# Antibody substitutions against a Malacalcyonacea protein

The target was a partial protein from Malacalcyonacea, possibly a single domain.

Target sequence: MENGKIRDNQITASTQHNYGHRAPNGRLNFRAGSGRTGAWSSLRNDRNQWLQVDFQRSTIITGISTQGRTDCCNQFIQSYTISFSDDGKNFRSYKPGGMLKVFRGNSDRSSIVNRVVTPSIKARFIRIHPRVFHHHISMRAEFYGCSY

Starting antibody Fv, numbered sequentially along each chain: VH: QVQLTESGPGLVAPSQSLSITCTVSGFSLTEYEVHWVRQPPGKGLEWLVVIISQGDELYNSALKSRLSISKDNSKSQVFLKMNSLQTDDTAMYYCARDNGMDYWGQGTTLTVSS VL: DIELTQSPATLSVTPGDSVSLSCRASQSVYENLHWYQQKSHESPRLLIKYASELESGIPSRFSGSGSGTDFTLSINSVETEDFGMYFCQQSAGLLDTFGGGTKLEIK

Predicted structure:
């Protein structure tokens, strides 16, 4: 995401606060400017929000990094879950050992928090589902792994 | 016109199982999570379980061994089962929608008595 | 588990008084705290979500404040319809939990 190999049209979200908070702002280390805020921000603060990446091909995901909003407002996601899909319609939750994994996220708006995904996820589509937030659902993220 | 309605057996003997249905209308179970909460007579609220929109479940850890939750999205129904009932499971059982539970059912009373 | 401690357990007031109800969490819940009213023989009713967001249809005399571990529900000029139980609930932990409740009663 950060290096631009994933185009803006591959990054989508459930909602966005407005056009200036749109999903492609959710790239790790994204900086505000040109009518864009320093993260993706949802329209509503609830548990029905997600940020999605379409890798356009099967990808093995081994890690996740998250950041909060950079430009203002001390906004970040403290915990989240992951779902994934091969077709973009039927998503499965990440449940290592048969239990829903709740990842601990950020505790400030600027630090990068890295989490290992073990066992790895093999999928084309990945969604991050915020659960616990501070001030507003706003985030930047990166996925690590390899494509086939 | 968001509504939730609980239905259950009312009276059950100890050691038996509870099965309660929450029937919902005015929203989709694919978009909103549903919780079960109980309230013993004269006491406070106890959270039991949630089923999230994707169908995954998170259980109260003290009760996890006795609880199961499921749903049928096409019938707009959420099902709670509880095994090995004891008299202290006597309570009002509510289903409720969302985080910050904005809509609650009227509740169904369960009495566990011989 | 995140424990919520509500205080006082009972609050006796005269209609027209302004009151504050306290909810304290055993660890930070950020803004993920909600307030409910329950009248006798009724289901709980959501008043405030996410610490300070007034639910649609709730009178503006109700307000919520706080973040982290200390939260307050305020009722400006209590009306006779406001007497009943008040519960806080957190949704930051893996498990949701409720506070023990505060009873608001007529003096």
């Amino acid at each position: 995401m950060e290096n631009g190999k994933i185009r803006d049209n591959q990054i989508t979200a459930s909602t966005q606060h407005n056009y200036g908070h749109r999903a492609p702002n959710g790239r790790l280390n994204f900086r505000a400017g040109s009518g864009r805020t320093g993260a993706w921000s949802s329209l509503r603060n609830d548990r029905n929000q997600w940020l999605q990446v379409d890798f356009q091909r099967s990808t093995i995901i081994t890690g996740i990094s998250t950041q909060g909003r950079t430009d203002c407002c001390n906004q970040f996601i403290q915990s989240y879950t992951i779902s994934f899909s091969d077709d973009g319609k039927n998503f499965r939750s990440y449940k290592p050992g048969g239990m829903l994994k709740v990842f601990r996220g950020n505790s400030d708006r600027s630090s990068i928090v890295n989490r290992v995904v073990t066992p790895s996820i093999k999928a084309r589509f990945i969604r991050i589902h915020p659960r616990v937030f501070h001030h507003h659902i706003s985030m930047r993220a990166e996925f690590y792994g390899c494509s086939y | 016109q968001v509504q939730l309605t609980e239905s259950g057996p009312g009276l059950v003997a100890p050691s038996q199982s509870l099965s309660i249905t929450c029937t919902v209308s005015g929203f989709s179970l694919t978009e909103y999570e549903v919780h079960w909460v109980r309230q013993p007579p004269g006491k406070g609220l106890e959270w039991l379980v949630v089923i999230i929109s994707q169908g995954d479940e998170l259980y109260n850890s003290a009760l996890k061994s006795r609880l199961s939750i499921s749903k049928d999205n096409s019938k707009s129904q959420v099902f709670l089962k509880m095994n090995s009932l004891q008299t202290d499971d006597t309570a009002m059982y509510y289903c409720a929608r969302d985080n910050g539970m904005d809509y609650w059912g009227q509740g169904t009373t369960l009495t566990v008595s011989s | 588990d995140i424990e919520l401690t509500q205080s006082p357990a009972t609050l006796s007031v005269t209609p027209g008084d302004s009151v504050s109800l306290s909810c304290r969490a055993s660890q930070s819940v950020y803004e993920n705290l909600h307030w409910y009213q329950q009248k006798s023989h009724e289901s709980p009713r959501l008043l405030i979500k996410y610490a300070s967001e007034l639910e649609s249809g709730i009178p503006s005399r109700f307000s919520g404040s706080g973040s982290g571990t200390d939260f307050t529900l305020s009722i400006n000029s209590v009306e006779t319809e406001d007497f009943g139980m008040y519960f806080c609930q957190q949704s930051a932990g893996l498990l949701d939990t409720f506070g023990g409740g505060t009873k608001l009663e007529i003096k």

All structures and binding effects here came from computation, not measurement.

## Light-chain CDR1 and heavy-chain CDR1

The first round made light-chain N32Q, replacing an asparagine that hydrogen-bonded to the backbone of target Phe133. I'd call it a predicted winner, and it became the working design. The glutamine traded that bond for packing on target Val132, perhaps through its longer reach. Light-chain Asp96 also gained a salt bridge to target Arg47, although some contacts elsewhere were lost.

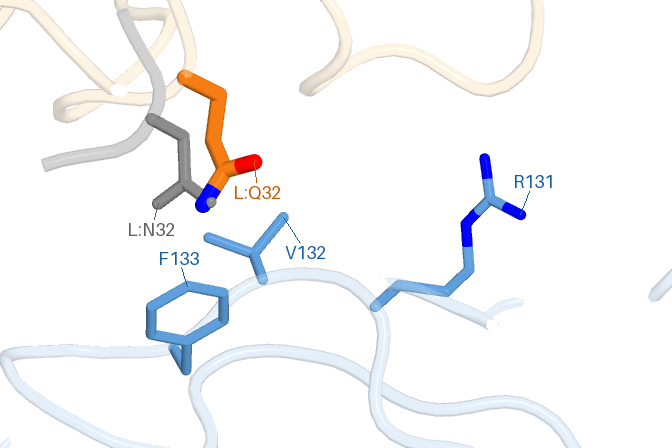
Light-chain N32Q, with the old side chain gray, the new one orange, and target Arg131, Val132 and Phe133 blue. The close-ups each come from a single predicted structure, whose polar contacts are dashed; a bond that most other predictions lack is treated as absent in the text.

Heavy-chain Y32N replaced a tyrosine that grazed target Arg44 and Asn48. Predicted binding improved, and the substitution was kept. The asparagine only brushed Asn48, so the benefit may have been indirect: light-chain Glu31 and Gln32 now hydrogen-bonded to target His134 and the Phe133 backbone, respectively.

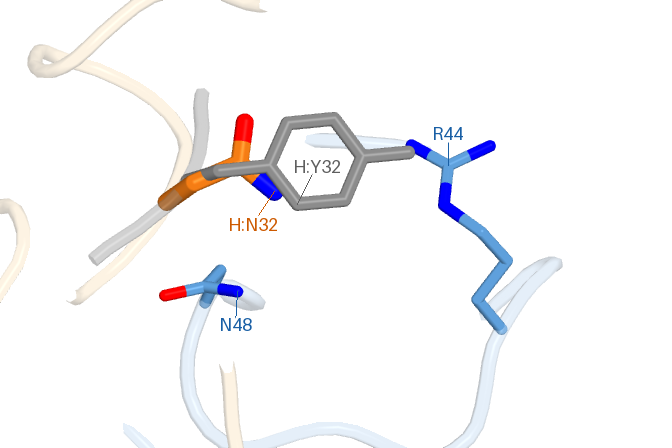
Heavy-chain Y32N beside target Arg44 and Asn48.

Light-chain Q32Y replaced the glutamine that engaged target Val132 and Phe133. Computed binding fell far below the working design's, and glutamine stayed. No reliable pose emerged, so I could only suspect that the ring was too bulky.

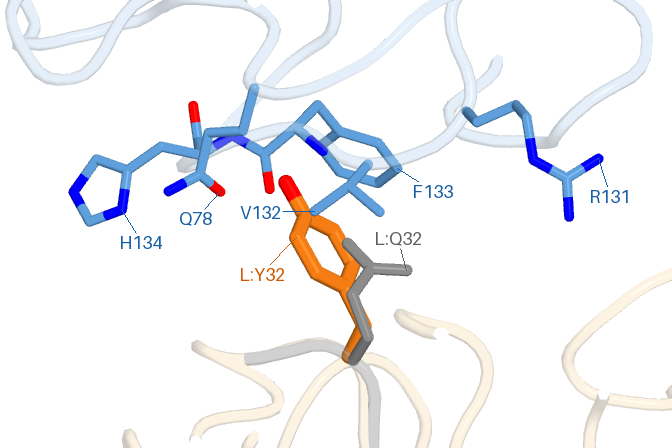
Light-chain Q32Y laid onto the earlier pose, near target Val132, Phe133 and His134.

## Heavy-chain CDR2 and CDR1

Heavy-chain D56Y removed an aspartate that hydrogen-bonded to target Ser93 and formed a salt bridge with target Lys95. Predicted affinity slipped, and the substitution was dropped. The tyrosine lay against both residues and target Leu100, but packing apparently could not repay the lost polar interactions.

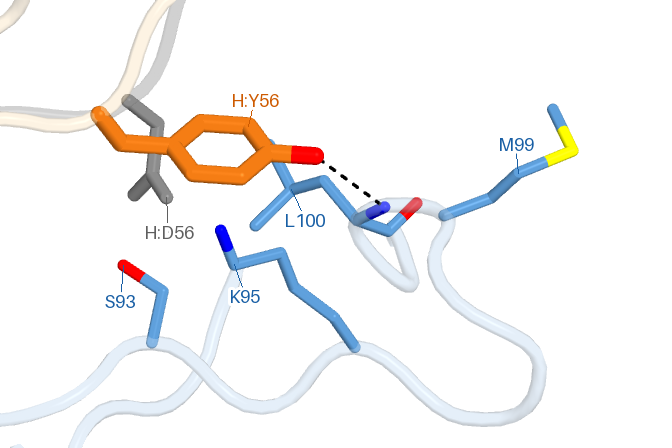
Heavy-chain D56Y beside target Ser93, Lys95 and Leu100.

Heavy-chain N32R changed the asparagine at the edge of target Asn48. With arginine installed, the model gave an inferior binder, so asparagine remained. The arginine formed a salt bridge with target Asp46 but also pressed against target Arg44, and light-chain Glu31 lost its bond to target His134. Repulsion between the arginines may have helped outweigh the new bridge.

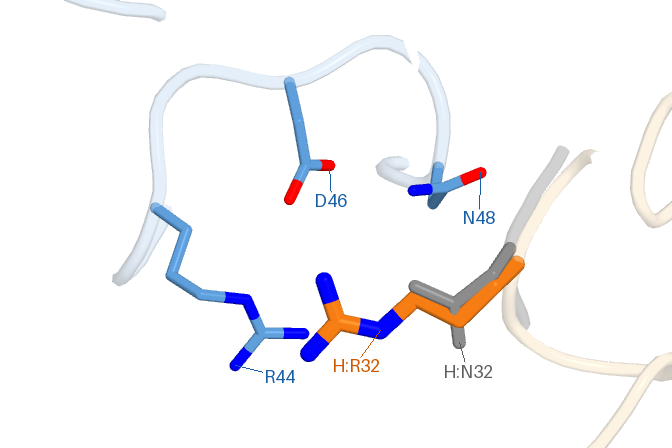
Heavy-chain N32R among target Arg44, Asp46 and Asn48.

## Light-chain CDR2 and heavy-chain CDR3

Light-chain Y50F took the hydroxyl from a tyrosine that bonded to the backbone of target Asn45 and rested against target Asn45 and Phe133. I'd call it neutral for predicted binding, and tyrosine was retained. Phenylalanine preserved both packing contacts, suggesting that the hydrogen bond added little.

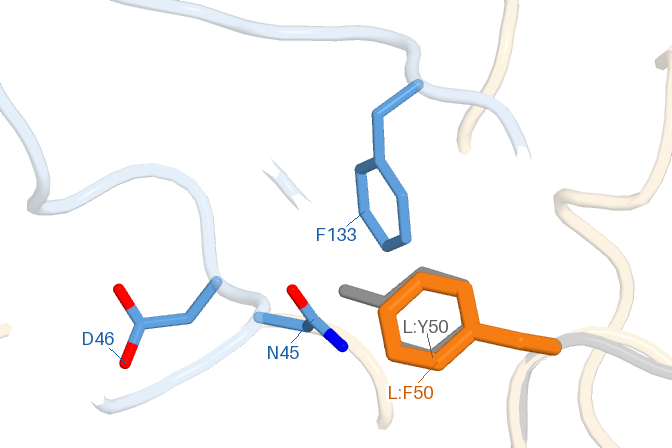
Light-chain Y50F beside target Asn45, Asp46 and Phe133.

The next round paired heavy-chain D98N and N99V. Heavy-chain Asp98 had hydrogen-bonded to target Asn48 while lying near the like charge of target Asp46, and heavy-chain Asn99 had leaned on target Arg47. The binding prediction improved, and both entered the working design. The new asparagine kept the bond, the valine kept the packing, and heavy-chain Ser53 gained a bond to target Asn48, though light-chain Tyr50 stopped packing against target Asn45. Relief of charge repulsion was a plausible cause, but neither substitution was tested alone.

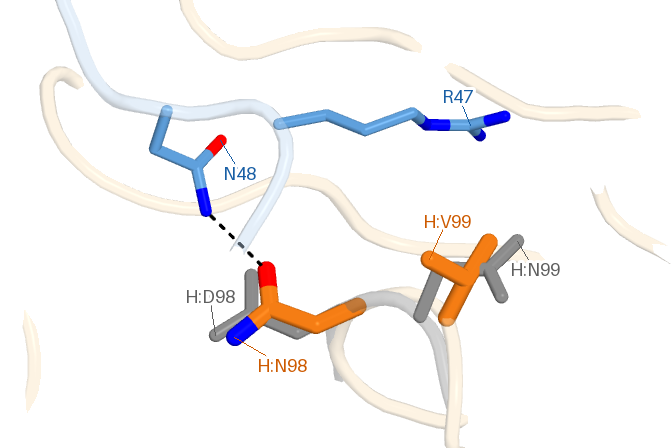
Heavy-chain D98N and N99V beside target Arg47 and Asn48.

## The light chain around target Val132 to His134

Light-chain E31N and Q32T together replaced the glutamate bonded to target His134 and the glutamine resting on target Val132. Computed binding went sharply down, and neither was kept. Both new residues only skimmed the target, and the pose shifted. Heavy-chain Asp56 switched its salt bridge from target Lys95 to Arg131, while heavy-chain Glu31 and Val99 lost their holds on target Asn48 and Arg47. The original pair probably helped set the antibody's orientation.

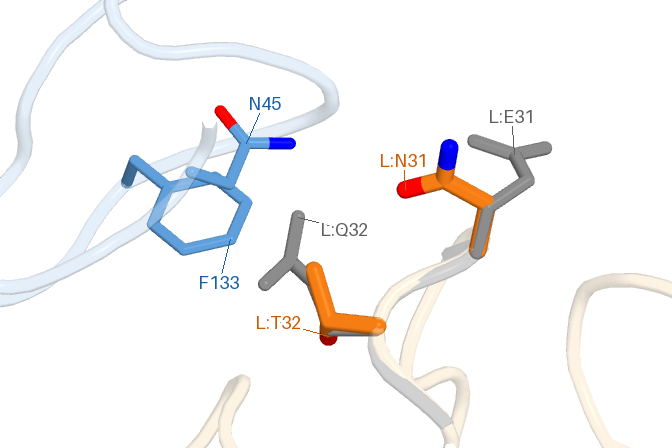
Light-chain E31N and Q32T near target Asn45 and Phe133, with the old binder laid onto the new pose.

Light-chain Y50N came with light-chain S91P. The tyrosine had engaged target Phe133 and the Asn45 backbone, whereas the serine hardly reached target Arg47 and Val132. Modelled affinity declined, and the pair was discarded. The proline made similarly faint contacts, and the asparagine merely grazed Phe133. Losing the ring could explain this, since phenylalanine had been tolerated, but proline might also have strained its loop.

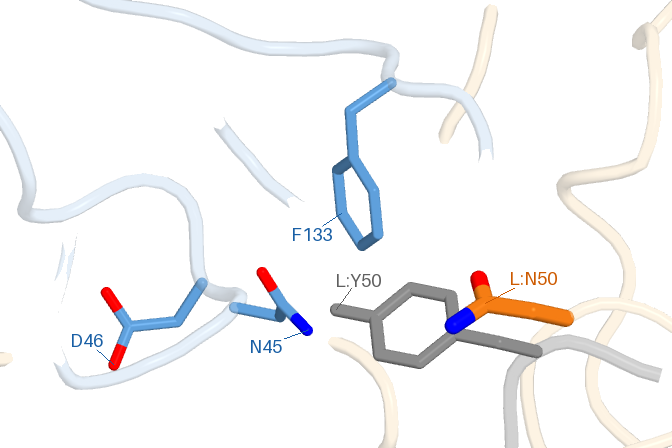
Light-chain Y50N beside target Asn45, Asp46 and Phe133.

## Around target Asn48

Heavy-chain E31D and N98G altered two residues that hydrogen-bonded to target Asn48, the glutamate through its backbone. With both installed, the antibody was predicted to be a far poorer binder, and the working design stood. The aspartate preserved the backbone bond, but the glycine made no lasting contact. I suspected the lost amide and a looser loop, although the pairing left the blame unresolved.

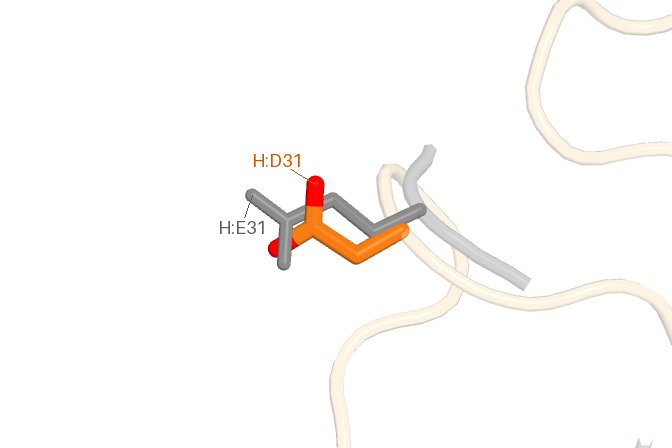
Heavy-chain E31D, with no target residue close enough to be drawn.

Heavy-chain N98W and light-chain L94I replaced that same asparagine and a leucine in light contact with target Val102 and Arg131. I'd call the pair a predicted loser, and it was not carried forward. The isoleucine settled against Val102, and the tryptophan against target Arg47, while heavy-chain Val99 moved from Arg47 to target Asp46. The added packing may not have covered the lost bond to target Asn48.

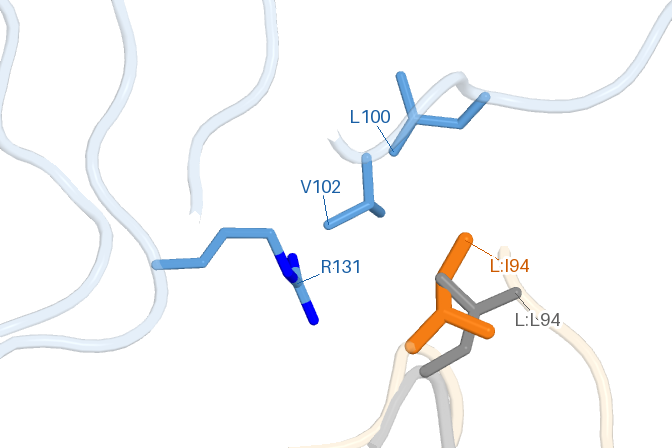
Light-chain L94I beside target Leu100, Val102 and Arg131.

Heavy-chain N32Y restored the starting tyrosine where asparagine had brushed target Asn48. The binding prediction weakened, so asparagine stayed. The tyrosine made only glancing contacts with target Arg44, Asp46 and Asn48, and the backbone bond to Asn48 passed from heavy-chain Glu31 to Glu33. A large side chain here seemed to disturb the loop for little return.

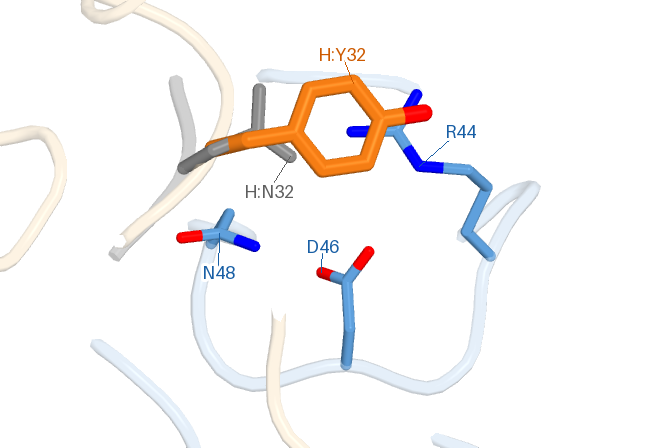
Heavy-chain N32Y among target Arg44, Asp46 and Asn48.

## Light-chain Tyr30 and the heavy-chain acids

Light-chain Y30N removed a ring that lay against target Gln78 and Val132. Predicted binding dropped steeply, and tyrosine was retained. The asparagine hydrogen-bonded to target His134 and the Phe133 backbone, but the pose shifted, with the same heavy-chain contact changes seen for light-chain E31N and Q32T. The ring apparently braced the antibody in a way those bonds could not.

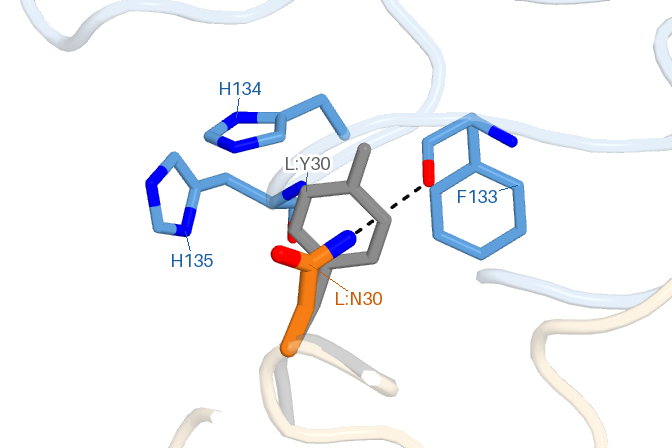
Light-chain Y30N near target Phe133, His134 and His135, with the old binder laid onto the new pose.

Heavy-chain E33W replaced a glutamate salt-bridged to target Arg47. Computed affinity plunged, and the substitution was rejected. The complex could not be modelled with confidence, but exchanging a complementary charge for a bulky ring was a likely cause.

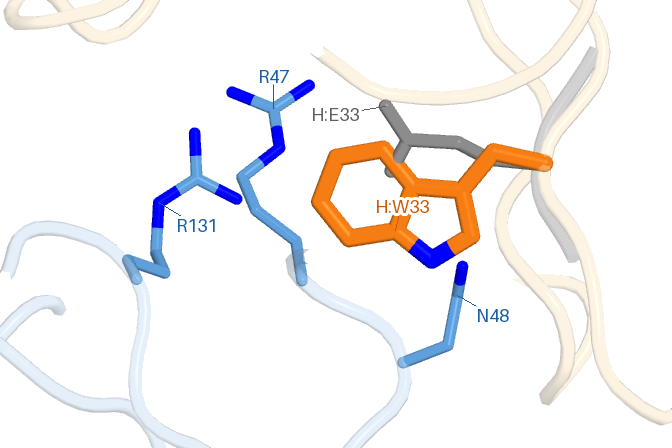
Heavy-chain E33W laid onto the earlier pose, near target Arg47, Asn48 and Arg131.

Heavy-chain N32K and D56E changed the asparagine beside target Asn48 and the aspartate that held target Ser93 and Lys95. With these installed, the predicted binder was greatly inferior, and neither was adopted. There was no trustworthy pose to explain why. Lysine might have repelled target Arg44, or glutamate might have been too long for the aspartate's site.

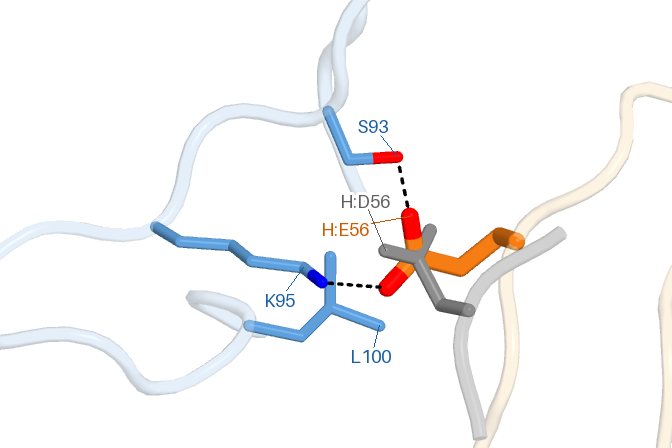
Heavy-chain D56E beside target Ser93, Lys95 and Leu100.

## The whole interface

The best design carried light-chain N32Q and heavy-chain Y32N, D98N and N99V. It was predicted to bind far better than the start, with a confidently modelled interface.

Final sequence: VH: QVQLTESGPGLVAPSQSLSITCTVSGFSLTENEVHWVRQPPGKGLEWLVVIISQGDELYNSALKSRLSISKDNSKSQVFLKMNSLQTDDTAMYYCARNVGMDYWGQGTTLTVSS VL: DIELTQSPATLSVTPGDSVSLSCRASQSVYEQLHWYQQKSHESPRLLIKYASELESGIPSRFSGSGSGTDFTLSINSVETEDFGMYFCQQSAGLLDTFGGGTKLEIK

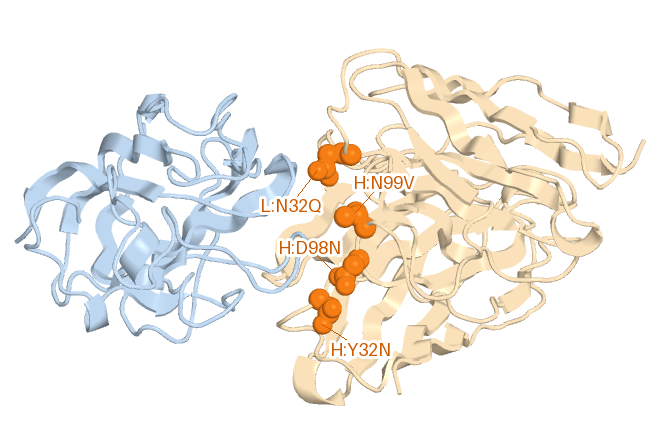
The final complex, with the target pale blue, the binder pale orange and side chains that differ from the start as orange spheres.

The predictions favored acids facing the target's positive charges: heavy-chain Glu33 and light-chain Asp96 at target Arg47, and heavy-chain Asp56 at target Lys95. Target Asn48 took hydrogen bonds from heavy-chain Ser53, Asn98 and the Glu31 backbone, and target His129 from heavy-chain Gln54. A neutral amide at heavy-chain 98 with valine at 99 was the best combination tried there.

Along target Val132 to His134, the predictions favored light-chain rings at 30 and 50 and glutamine at 32, with Glu31 supplying a hydrogen bond. They disfavored shrinking this group, even when new hydrogen bonds formed, and enlarging light-chain 32 to tyrosine. They also argued against replacing the heavy-chain salt bridges with aromatics, and against bulky or positive side chains at heavy-chain 32, where a small, neutral asparagine fared best.